# Substitutions in a nanobody against FliW

The target is the bacterial flagellar assembly factor FliW.

Target sequence: MSMPKQSQQPATGSLEVAPGREPVEIVFPFGLVGCPEWRRFAFVAPDEAPGLAVLQSLDNEGVAFVLVEVEDLVPDFLATLSPEDLGLLQALGLGRDPSVRLYCTLSVHADDSVTANLLGPLVLDFGRGCGSQVVLSGSPWSTRHPVAPAGK

Starting nanobody, numbered sequentially like the target: QVQLQESGGGLVQAGGSLRLSCAASGRTLNVWIMGWFRQAPGKEREFVAAVLWYGSKTYNADSVKGRFTISRDNAKNTVSLQMNSLKPEDTAVYYCAALALSRDYSGFYQYWGQGTQVTVSS

All structures here are computed, and every binding outcome is judged from those modelled interfaces rather than measured.

## Trial 1

What does L to R at position 52, in CDR2, do to the starting design?

Prediction: The substitution is expected to help, and this design becomes the incumbent, the best so far. Leucine only rests against target D72, while arginine adds a salt bridge to it, plausibly a better match for an acidic neighbour. Binder F108 also gains contact with target E48.

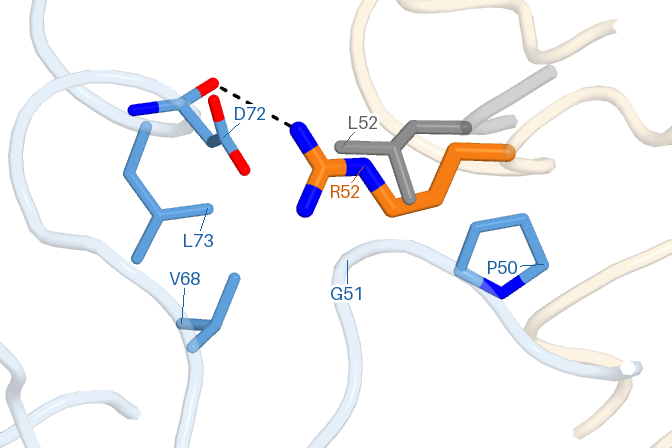
L to R at position 52 near target D72 and L73, with the old side chain gray, the new one orange and target residues blue. The close-ups each come from a single predicted structure, whose polar contacts are dashed; the discussion ignores those that don't recur across predictions.

## Trial 2

How does the incumbent respond to L to Y at position 101, in CDR3?

Prediction: Predicted affinity is far lower, so leucine stays. It grazes the hydrophobic target strand residues L106, V108 and V114, whereas the tyrosine variant has no reliable pose. The larger ring may not fit there.

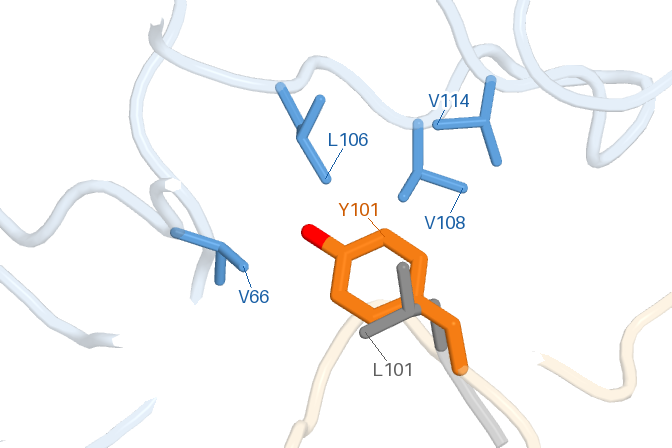
L to Y at position 101, with target L106, V108 and V114.

## Trial 3

What follows from D to W at position 104, in CDR3?

Prediction: This is expected to hurt and is not kept. The aspartate has no lasting target contact, and the tryptophan variant cannot be placed with confidence, so contacts leave the loss unexplained.

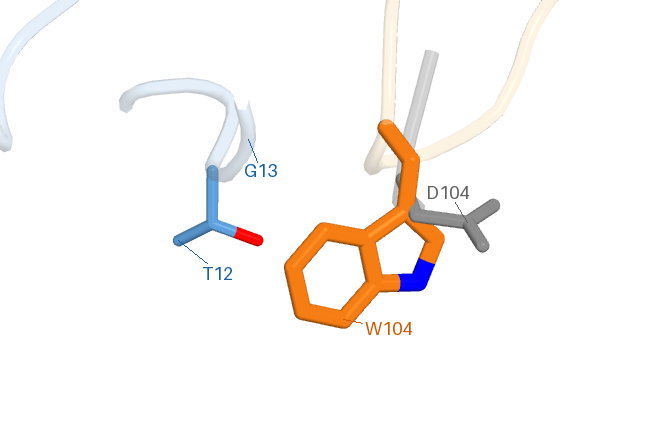
D to W at position 104, with target T12 and G13.

## Trial 4

What is the effect of F to Y at position 108, in CDR3?

Prediction: Predicted affinity is about the same, and the incumbent stands. The ring trades target E48 for E16, and binder R52 loses its salt bridge to target D72. That bridge may therefore be dispensable.

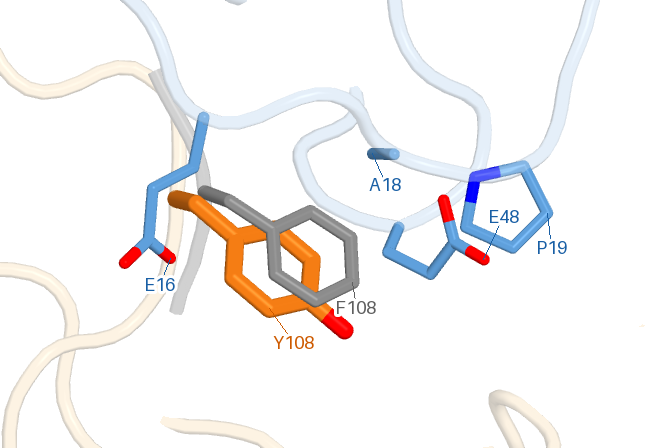
F to Y at position 108, with target E16 and E48.

## Trial 5

Does R to K at position 103, in CDR3, matter?

Prediction: Little difference is expected, so arginine remains. Lysine gives up contact with target A110 but keeps the hydrogen bond to target T12. That bond uses the binder's backbone, which may explain the tolerance.

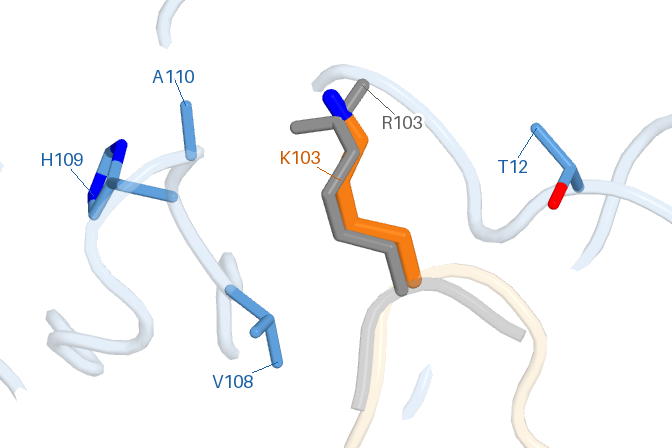
R to K at position 103, with target T12 and A110.

## Trial 6

How does I to Q at position 33, in CDR1, fare?

Prediction: Predicted affinity is far higher, making this the incumbent. Isoleucine lies against target A49 and L52; glutamine instead hydrogen-bonds to the backbone of target P50. Its amide probably satisfies a loop carbonyl that a hydrocarbon side chain cannot. The gain comes even though binder R52 loses its packing and salt bridge with target D72, and binder F108 leaves target E48.

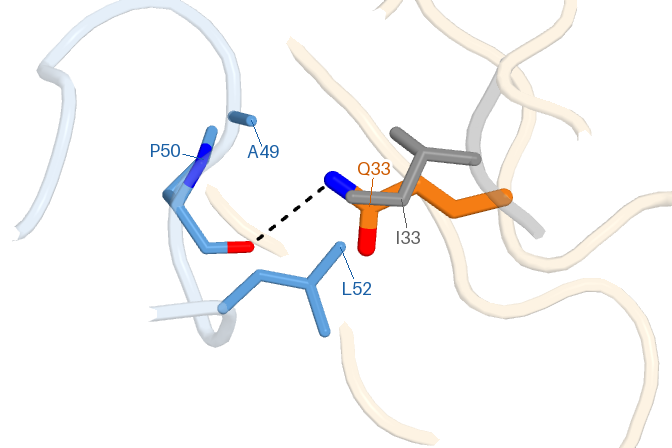
I to Q at position 33, with target A49, P50 and L52.

## Trial 7

What happens with S to W at position 102, in CDR3?

Prediction: The substitution is expected to hurt, and serine is retained. Both residues merely brush target V108, so the extra bulk brings no real packing. Binder W32 loses target V68, perhaps a cost that a new salt bridge from binder R27 to target D112 cannot offset.

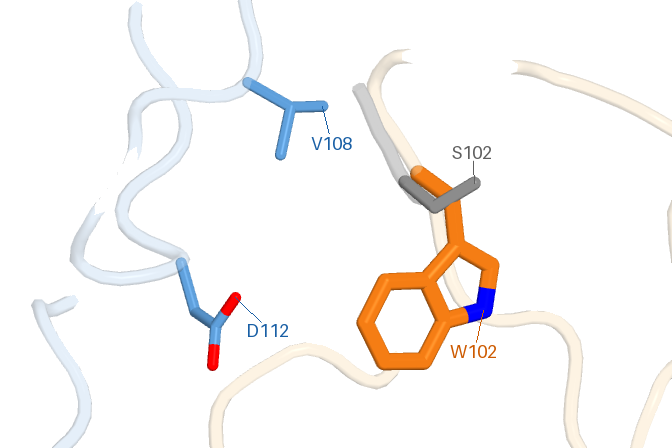
S to W at position 102, with target V108 and D112.

## Trial 8

What comes of Y to W at position 105, in CDR3?

Prediction: The incumbent holds, with predicted affinity essentially unchanged. The ring exchanges target L15 for A11 and V66, while binder W32 loses target V68. One set of hydrophobic contacts seems about as good as the other.

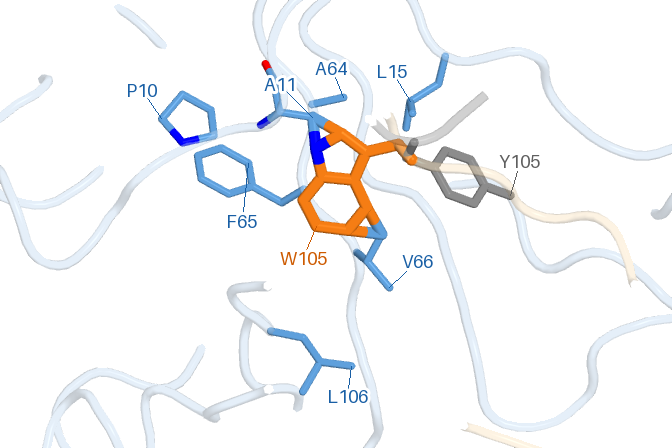
Y to W at position 105, with target A11, L15 and V66.

## Trial 9

What results from Y to N at framework-adjacent position 59 in CDR2, together with F to V at position 108?

Prediction: The pair is expected to hurt badly, and neither is kept. Asparagine holds target P50 but loses G51, and valine loses the phenylalanine's contacts with target P46 and A49. Binder Q33 also loses its bond to target P50, though binder R27 gains a salt bridge to target D112. Removing either aromatic ring could be responsible.

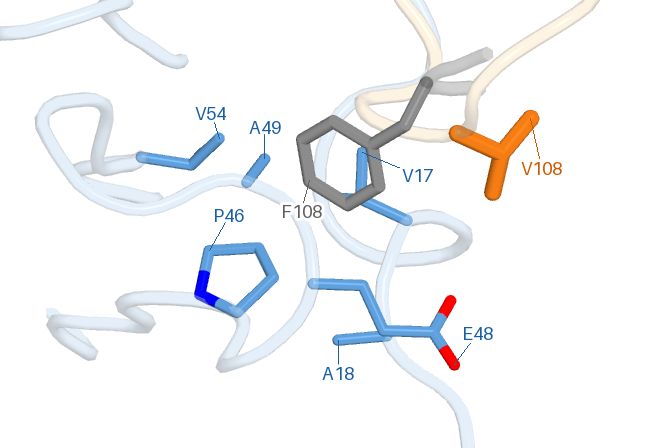
F to V at position 108, with target P46, E48 and A49.

## Trial 10

How does Y to M at position 105 compare with the incumbent?

Prediction: No real change is expected, and tyrosine stays. Methionine preserves the contact with target L15 and adds A11. With tryptophan also tolerated, this spot appears to accept varied hydrophobic side chains.

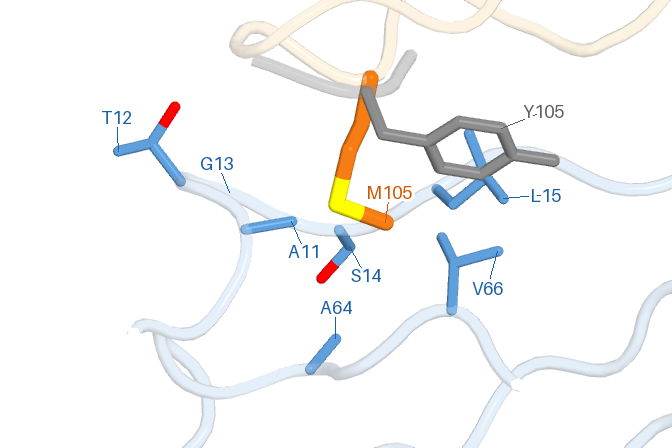
Y to M at position 105, with target A11 and L15.

## Trial 11

What does L to F at position 99, in CDR3, do?

Prediction: Predicted affinity is lower, so the substitution is dropped. Both side chains sit against target L52. Binder L101 even gains contact with target L106, and binder R103 a backbone-to-backbone hydrogen bond with target T12. The contacts do not account for the decline.

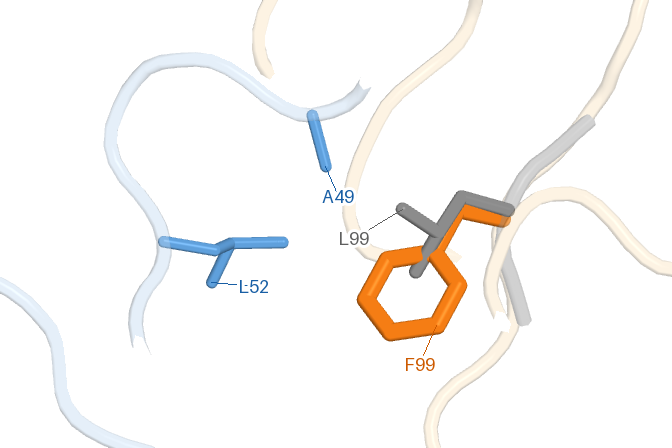
L to F at position 99, with target A49 and L52.

## Trial 12

How do R to Q at position 52 and Y to P at position 59 fare together?

Prediction: Predicted affinity falls sharply, leaving the incumbent in place. Glutamine hydrogen-bonds to target D72, whose backbone the arginine was bonding, and proline keeps target P50 but loses G51. Binder Q33 shifts its bond from the target's P50 backbone to that of E48, binder F47 loses target P50, and binder W32 loses target L106. The grip on the P50 loop looks disturbed, but neither substitution can be singled out.

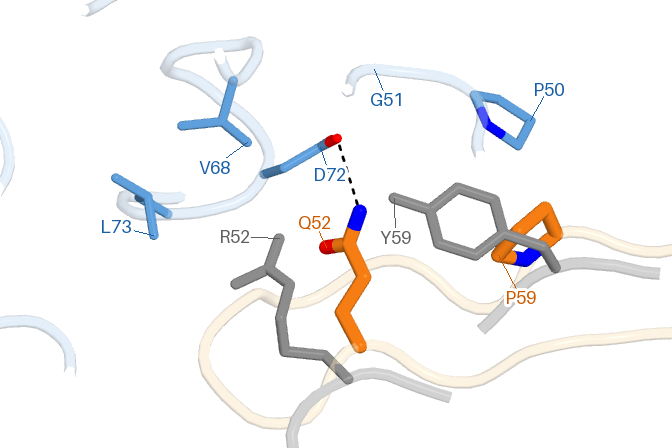
R to Q at position 52 and Y to P at position 59, with target P50, G51 and D72.

## Trial 13

What about Y to R at position 59 alone?

Prediction: This is expected to hurt greatly and is discarded. Like asparagine and proline, arginine touches target P50 but not G51. Binder R27 gains a salt bridge to target D112 and binder Y105 reaches target V66, without rescuing the design. All the replacements are consistent with a need for tyrosine's flat ring across this loop.

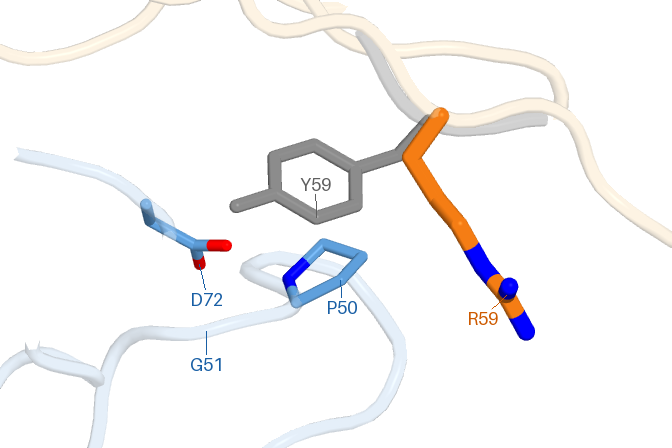
Y to R at position 59, with target P50, G51 and D72.

## Trial 14

What follows from R to Y at position 27, in CDR1, with L to P at position 101?

Prediction: Predicted affinity is lower, and both are set aside. Tyrosine settles against target K152, which arginine only skimmed. Proline loses leucine's contact with target V114 and only grazes V108. Lost hydrophobic packing is a plausible cause, though the two effects are not separated.

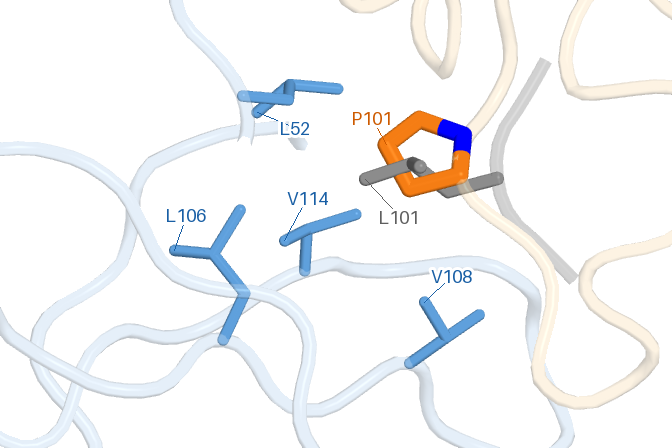
L to P at position 101, with target L106, V108 and V114.

## Trial 15

What is the effect of L to I at position 29, in CDR1, with Y to F at position 109, in CDR3?

Prediction: The pair is expected to help, and both enter the new incumbent. The pose shifts, and isoleucine gives up leucine's contact with target G151. Phenylalanine, lacking the hydroxyl to bond the target's E48 backbone, leaves E48 and A49 for target Q8, Q9 and A11. Binder Q110 takes over that backbone bond. Binder L99 gains target A49 and binder L101 gains target V108, while binder W32 loses target V68. The rearrangement may drive the gain, but neither substitution alone earns the credit.

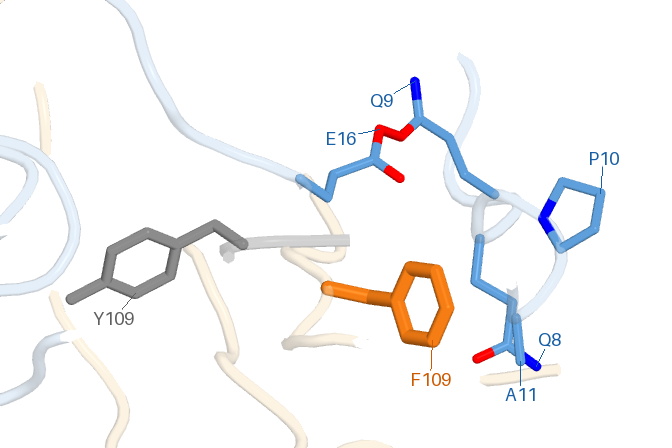
Y to F at position 109 near target Q8, Q9 and A11, with the old binder laid onto the new pose.

## Trial 16

What happens with D to V at position 104 and F to Y at position 109?

Prediction: Together they are expected to hurt, so the incumbent stays. Valine lightly touches target L15 and V66, where aspartate had no stable partner. The pose shifts as tyrosine returns to target E48 and A49, restoring its backbone bond. Binder L99 loses target A49, binder R103 loses target V108 and binder F108 loses target L52. That lost packing may outweigh the restored bond.

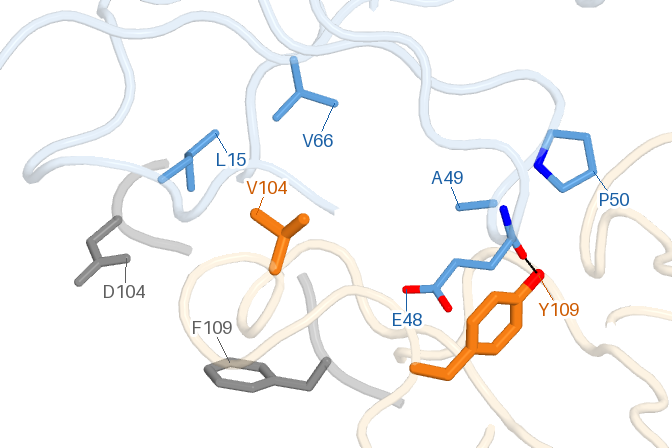
D to V at position 104 and F to Y at position 109 near target L15, E48 and V66, with the old binder laid onto the new pose.

## Trial 17

How does Y to W at position 105 fare with F to Y at position 109?

Prediction: Predicted affinity is lower, and neither is adopted. Tryptophan reaches target L52 and V66, where Y105 had no regular contact. Binder Y109 again bonds the target's E48 backbone and the pose shifts, taking binder F108 off target P46 and A49, and binder L99 off A49. Since tryptophan was neutral on an earlier incumbent, position 109 is the likelier cause, though it is never changed alone.

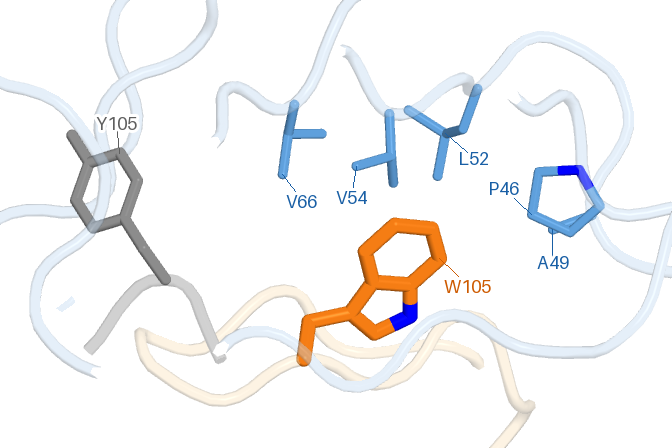
Y to W at position 105 near target L52 and V66, with the old binder laid onto the new pose.

## Trial 18

What does R to K at position 52 do?

Prediction: A large drop in affinity is predicted, so arginine stays. Both residues only brush target D72 and L73, with arginine also skimming V147. With lysine, binder W32 loses target L73 and binder Y59 loses its hydrogen bond to target D72. Positive charge alone seems insufficient; arginine's longer, flat-ended side chain may support its neighbours.

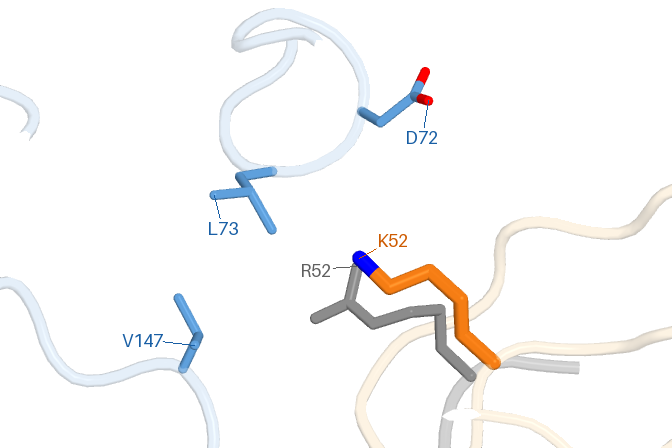
R to K at position 52, with target D72, L73 and V147.

## The final design and what FliW wants

The best design comes from trial 15. It carries L to I at position 29, I to Q at 33, L to R at 52 and Y to F at 109. Its interface is modelled with confidence, and its predicted affinity is far above the start's.

Final sequence: QVQLQESGGGLVQAGGSLRLSCAASGRTINVWQMGWFRQAPGKEREFVAAVRWYGSKTYNADSVKGRFTISRDNAKNTVSLQMNSLKPEDTAVYYCAALALSRDYSGFFQYWGQGTQVTVSS

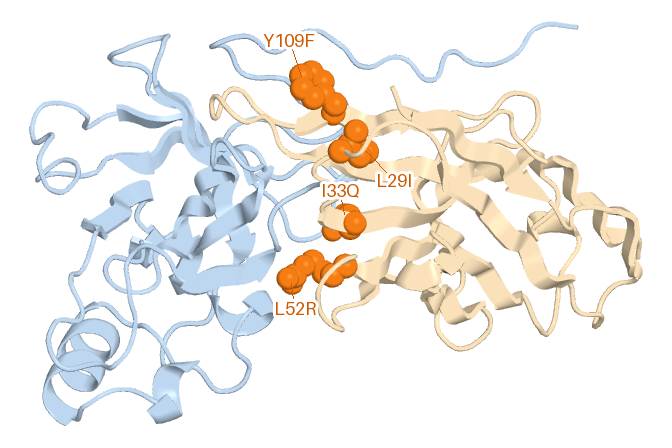
The final complex, with the target pale blue, the binder pale orange and side chains that differ from the start as orange spheres.

The predictions favor a close grip on the target's loop from E48 to G51, with binder Q33 bonding its backbone and binder Y59 covering P50 and G51. Framework F37 and F47 lie alongside. At the target's helical D72, binder K57 supplies a salt bridge and Y59 a hydrogen bond, with arginine preferred at binder position 52.

The target's hydrophobic surface is modelled as taking nonpolar side chains of the right size. Binder W32 meets target L52, L73, L106 and V147; leucines at binder positions 99 and 101 meet target L52 and the L106, V108 and V114 patch; binder F108 spans target P46 to V66. Phenylalanine at binder position 109 is favored, though only on evidence from paired substitutions.

Binder positions 103 and 105 tolerate the similar residues tried. The predictions argue against bulky aromatics at binder positions 99, 101, 102 and 104, lysine at 52, and replacing Y59.